Scientist: The target is a DUF4494 domain-containing protein: MDEKFFVAKLTFSLPDENTGKMKKVREEKLVKGYSVTDVEAKVTEKYQNFTQDWRITAVSESKIDEVFQ

The starting nanobody, numbered sequentially along its chain: QVKLEESGGGLVQAGGSLRLSCAASERWLINLNMAWFRQAPGAEREFVAVIDGVFGPIYYADSVKGRFTISRDNAKVTVYLQMNNLKREDTAVYFCAVVVNQLRYREASSAAYWGQGTQVTVSS

Structure prediction before any mutation:
């Protein structure tokens, strides 16, 4: 079975370091999985007990050029 | 409220070892991307190591691979940097950070939170 890389995009509501006011913070992670649905489930499982507000905003298969260095 | 406290820095002879600790004030901090950066006098902060607190991937700067090990202890809400075979060029202030863009983990601008730093000095 061939796992592929996906980019999972998340948004968190986190306190600003300087002001303490909550702001949206975007996270992008490279996650191995079999499909968008598989990766979405993996991310949900890993973050289900995360205490700050969060959501998955996108999951897409990583083409070579979508993961830039 | 949000706080990263580094400890474990000091003076050590070349070839020696130190272990740095970064205690996080909230558990959710170590469930993001925890990183170490360092800054030598007159230089910009440079990436050292990062650990994804959720999925586990670890990345190192080429200059420290094989000598430094990042790890975490979830029970103590703490991230460590074990530094072995230290060299004079490792002399720097070491900062714990939380990086919120894993795809750009080498960039200091990707850090959302910083500790105050701990000095590591490697003498000959």
């Amino acid at each position: 079975m061939d796992e592929k890389f996906f980019v999972a995009k998340l948004t968190f509501s986190l306190p600003d370091e300087n002001t303490g006011k909550m702001k949206k913070v975007r996270e992008e992670k490279l996650v191995k999985g079999y499909s968008v649905t598989d990766v979405e489930a993996k991310v949900t499982e890993k973050y289900q007990n995360f205490t700050q507000d969060w959501r998955i905003t996108a999951v897409s298969e990583s083409k070579i050029d979508e993961v830039f260095q | 409220q949000v706080k990263l406290e580094e400890s474990g820095g000091g003076l050590v002879q070349a070839g020696g070892s130190l272990r740095l600790s970064c205690a996080a004030s909230e558990r959710w901090l170590i469930n993001l991307n925890m990183a170490w950066f360092r800054q030598a006098p007159g230089a910009e902060r440079e990436f050292v190591a990062v650990i994804d607190g959720v999925f586990g991937p670890i990345y190192y700067a080429d200059s420290v691979k094989g000598r430094f090990t990042i790890s975490r202890d979830n029970a103590k809400v703490t991230v460590y940097l074990q530094m072995n075979n230290l060299k004079r060029e490792d002399t720097a202030v070491y900062f714990c950070a939380v990086v919120v863009n894993q795809l750009r983990y080498r960039e200091a601008s990707s850090a959302a939170y910083w500790g105050q730093g701990t000095q590591v000095t490697v003498s000959s």

Colleague: Every structure and binding outcome here is computed rather than measured.

Scientist: The first step is N31→F in the binder's CDR1, where asparagine touches target F50. Is this variant predicted to bind better?

Colleague: Yes, and it becomes the working design. The ring meets target Y47, N49 and F50, probably covering that aromatic patch more fully. Binder N101 also gains a hydrogen bond to target E28, though Q102 loses one to target L30.

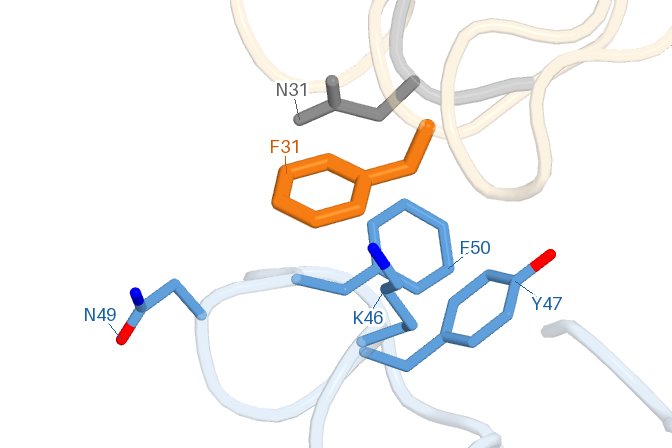
N31→F beside target Y47, N49 and F50, with the old side chain gray, the new orange and target residues blue. The close-ups each come from a single predicted structure, whose polar contacts are dashed; the text counts only contacts that most of the models share.

Scientist: Next come Y59→F in CDR2 and Y105→S in CDR3. Y59 rests against target Q69, while Y105 has no stable contact. What is the expected effect?

Colleague: Essentially none, so neither is kept. Neither new residue holds on to the target, suggesting the Q69 contact matters little.

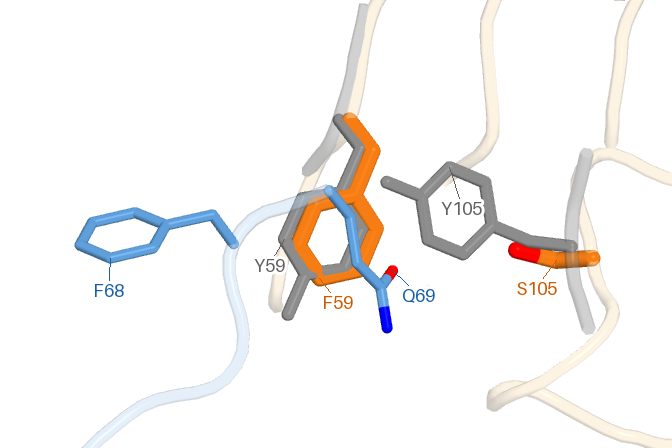
Y59→F and Y105→S near target F68 and Q69.

Scientist: Now M34→R in CDR1 with Q102→F in CDR3. M34 makes no lasting contact. Q102 lies against target K29, its backbone hydrogen-bonded to target E27 and E28. Is binding better, or not?

Colleague: Better, by prediction, and both are carried forward. F102 keeps those contacts, R34 makes none, and binder L103 now reaches target L30. The ring may suit the lysine's hydrocarbon stem, but neither swap can be credited alone.

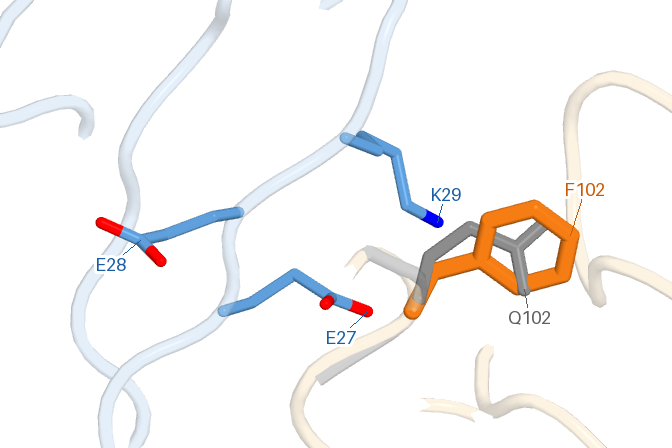
Q102→F beside target E27, E28 and K29.

Scientist: Y113 in CDR3 touches target E17 and hydrogen-bonds to the backbone of target P15. How would Y113→W change engagement?

Colleague: It is predicted to weaken it, so tyrosine stays. Tryptophan touches target L14, P15 and E17, but the P15 hydrogen bond disappears, as does binder W114's backbone bond to E17. Extra bulk apparently cannot replace them.

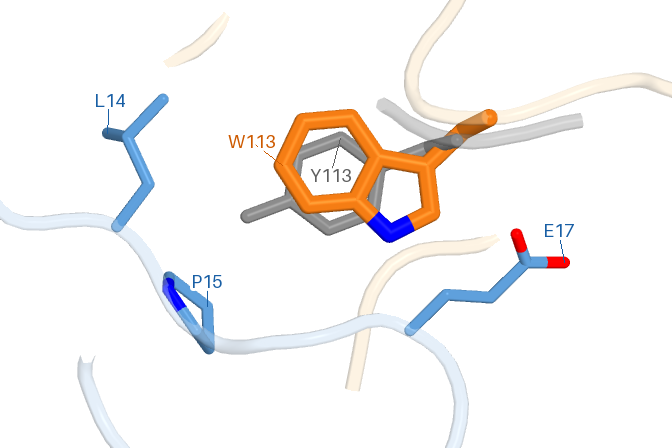
Y113→W beside target L14, P15 and E17.

Scientist: Binder Y105 now grazes target Q69. Is binding worse or better with Y105→R?

Colleague: Neither, as modelled, and the working design stands. Arginine also only brushes Q69, so this position seems peripheral.

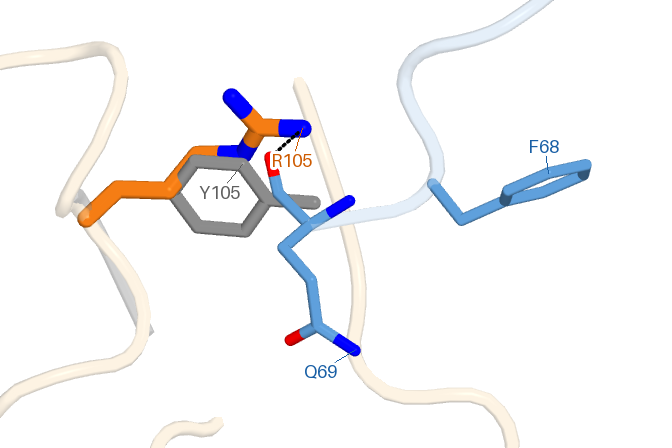
Y105→R near target F68 and Q69.

Scientist: L32 in CDR1 nestles against target F12 and L14. Is L32→Q predicted to give the better binder?

Colleague: No, it is predicted to be far worse and is dropped. Glutamine only skims target F12, L14, E27 and F50, while binder N101 and F102 lose hydrogen bonds to target E28 and E27. A polar amide probably fits this greasy patch poorly.

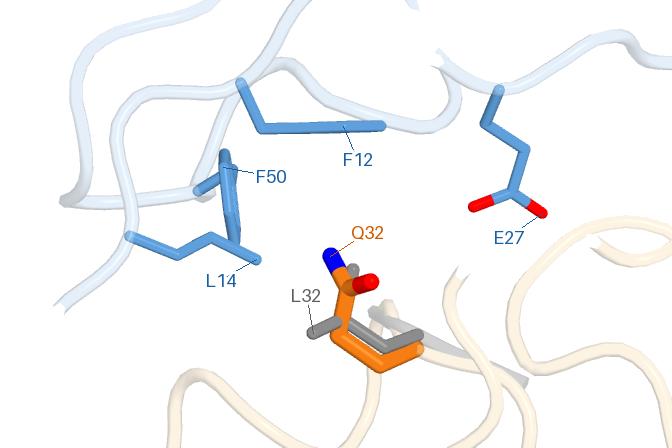
L32→Q among target F12, L14, E27 and F50.

Scientist: Take P57→G in CDR2 together with Y105→R. The proline has no regular contact, and the tyrosine skims target Q69. What effect is expected?

Colleague: Binding is expected to improve, and both join the working design. Neither new residue engages the target, and binder L103 loses target L30, so contacts don't explain it. Since Y105→R alone was neutral, glycine's flexibility may help, though the pairing could matter.

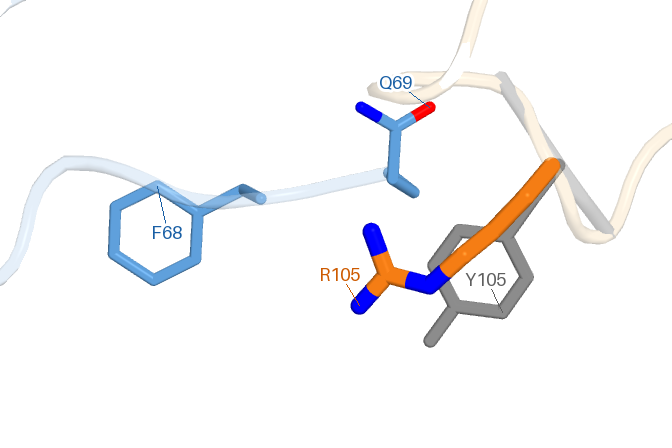
Y105→R near target F68 and Q69.

Scientist: Then G57→P with F102→I. G57 is free of the target, while F102 has its backbone bonds to target E27 and E28 and leans on K29. Better, or not?

Colleague: Not better; predicted binding is about unchanged, so neither is adopted. Proline makes no contact. I102 loses the E28 bond but keeps the rest, and binder V100 gains target F12 and E27. Evidently glycine at 57 is not indispensable.

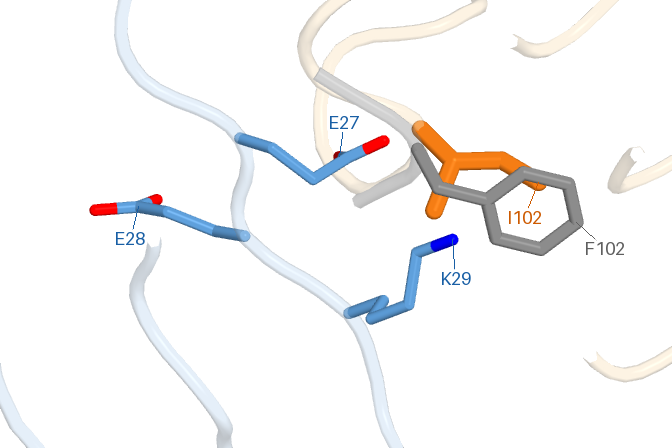
F102→I beside target E27, E28 and K29.

Scientist: How would D52→N in CDR2 and R104→F in CDR3 change engagement? D52 forms a salt bridge with target K29, and R104 has no settled partner.

Colleague: They weaken it greatly in the model and are discarded. Neither replacement holds the target. Binder L32 slips off target F12 and L14, and binder N33 loses its hydrogen bond to target E27. The missing salt bridge is the likeliest cause, although R104→F may contribute.

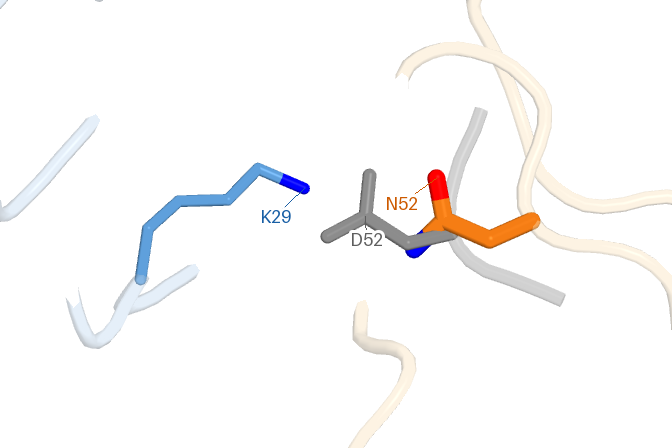
D52→N beside target K29.

Scientist: Consider L103→N with R104→S, both in CDR3. L103 touches target V7, E28 and K29 and pairs backbones with E28; R104 is unengaged. Worse or better?

Colleague: Far worse, by prediction, so both are rejected. N103 has just a hydrogen bond to E28, S104 has no partner, and binder N101 and F102 lose their E28 bonds. Leucine's nonpolar bulk may seat the loop against this strand, but the swaps aren't separated.

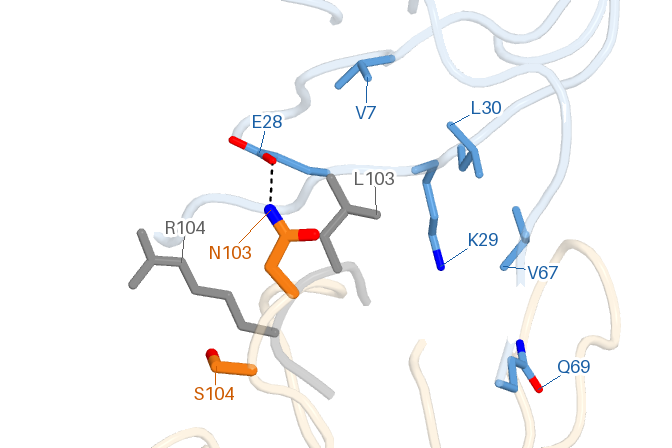
L103→N and R104→S near target V7, E28, K29 and L30.

Scientist: Next are F31→G and, in CDR3, E107→Q. F31 covers target N49 and F50, while E107 has no consistent contact. Is this predicted to bind better?

Colleague: No, it is predicted worse and is set aside. G31 hardly reaches target Y47 and F50, and Q107 grazes target Q69. Losing the ring probably costs more than a new salt bridge between binder R104 and target E28 returns.

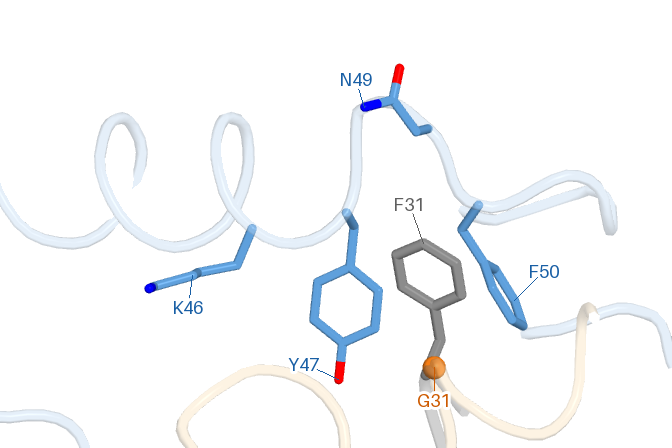
F31→G beside target Y47, N49 and F50.

Scientist: What is expected from L103→T with Y113→W? L103 sits on target V7, E28 and K29, and Y113 engages target P15 and E17.

Colleague: Binding is expected to fall sharply, so the working design stays. T103 scarcely meets E28, and binder N101 and F102 lose their bonds to it. W113 again adds target L14 but loses the P15 bond. Y113→W alone hurt less earlier, suggesting that losing leucine adds damage.

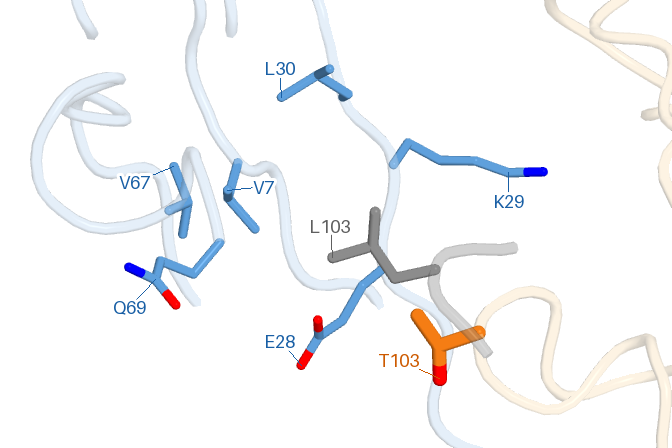
L103→T near target V7, E28, K29 and L30.

Scientist: Now F55→M in CDR2 with F102→L. F55 lies against target K29, V31 and K46, and F102 along target E27 to K29. Is binding better, or not?

Colleague: Not better; it is computed to be comparable, and neither is kept. M55 retains V31 and K46, trading K29 for target K42, and L102 preserves phenylalanine's contacts. Neither position seems to require a ring.

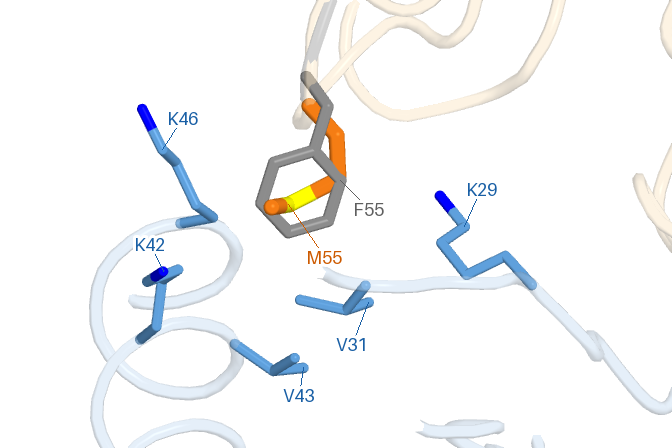
F55→M among target K29, V31, K42 and K46.

Scientist: How would F55→I alone change engagement, given phenylalanine's contacts with target K29, V31 and K46?

Colleague: It weakens predicted engagement, so F55 remains. Isoleucine keeps only K46. Being shorter and branched near the backbone, it probably lacks the reach of phenylalanine or methionine.

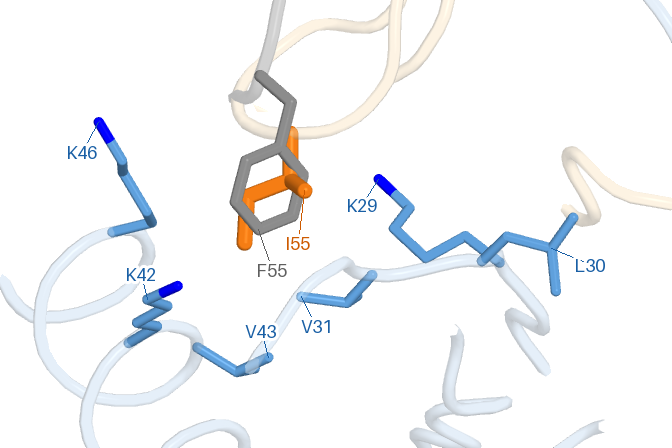
F55→I among target K29, V31 and K46.

Scientist: Is binding worse or better with G57→P plus N101→D in CDR3? G57 has no partner, while N101 touches and hydrogen-bonds to target E28.

Colleague: Much worse, as modelled, and both are dropped. P57 stays unengaged. D101 makes a backbone bond to target E27 but brings its negative charge near that glutamate. Binder F102 loses its E28 bond, and both F102 and L103 lose target K29. Proline was tolerated before, so repulsion is the likelier cause.

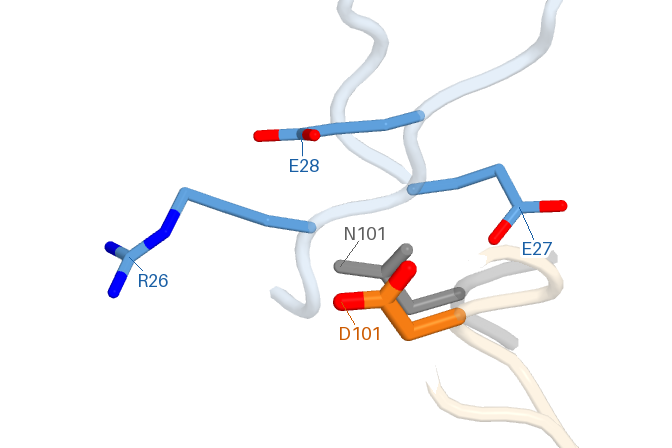
N101→D beside target R26, E27 and E28.

Scientist: And F55→V, again replacing the ring that meets target K29, V31 and K46? Is that predicted to bind better?

Colleague: No, the prediction is worse, and phenylalanine stays. Valine makes no lasting contact, and binder F102 loses target K29. As with isoleucine, reach seems to be the problem.

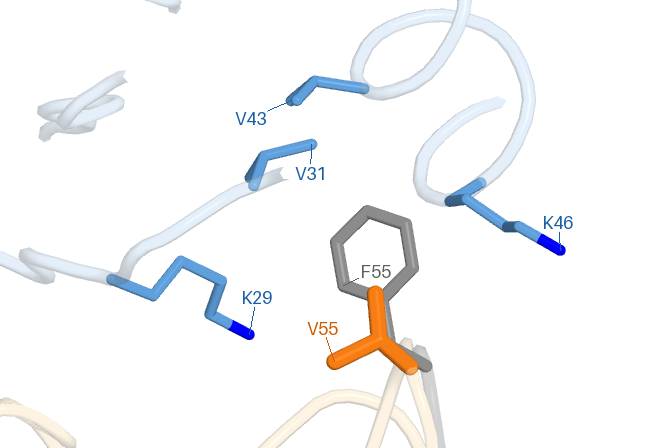
F55→V among target K29, V31, V43 and K46.

Scientist: Which design is best overall?

Colleague: The one carrying N31→F, M34→R, P57→G, Q102→F and Y105→R. It is predicted to bind far better than the start, with a confidently modelled interface.

Its sequence is: QVKLEESGGGLVQAGGSLRLSCAASERWLIFLNRAWFRQAPGAEREFVAVIDGVFGGIYYADSVKGRFTISRDNAKVTVYLQMNNLKREDTAVYFCAVVVNFLRRREASSAAYWGQGTQVTVSS

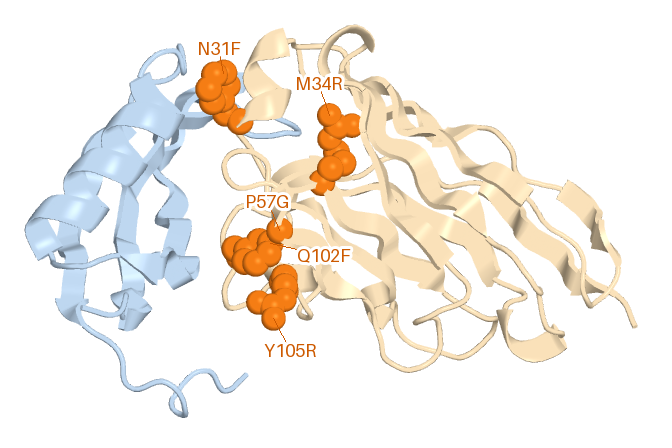
The whole final complex, with the target pale blue, the binder pale orange and side chains that differ from the start as orange spheres.

Scientist: So what does this target want from a binder?

Colleague: The predictions favor nonpolar cover for target F12, L14 and F50, with an aromatic at binder 31 and leucine at 32. Binder W28 lies there too, but was never varied.

Along the target's E27 to K29 strand, they favor CDR3 backbone pairing, neutral N101 and leucine at 103, while 102 tolerates several hydrophobic side chains. Target K29 appears to want binder D52's negative charge. Binder 55 needs a long nonpolar side chain reaching target V31 and K46, and binder Y113 suits the backbone of target P15.

They disfavor polar residues at binder 32 or 103, an acid at 101, short branched side chains at 55 and tryptophan at 113. Several of these lessons rest on paired swaps and are correspondingly less certain.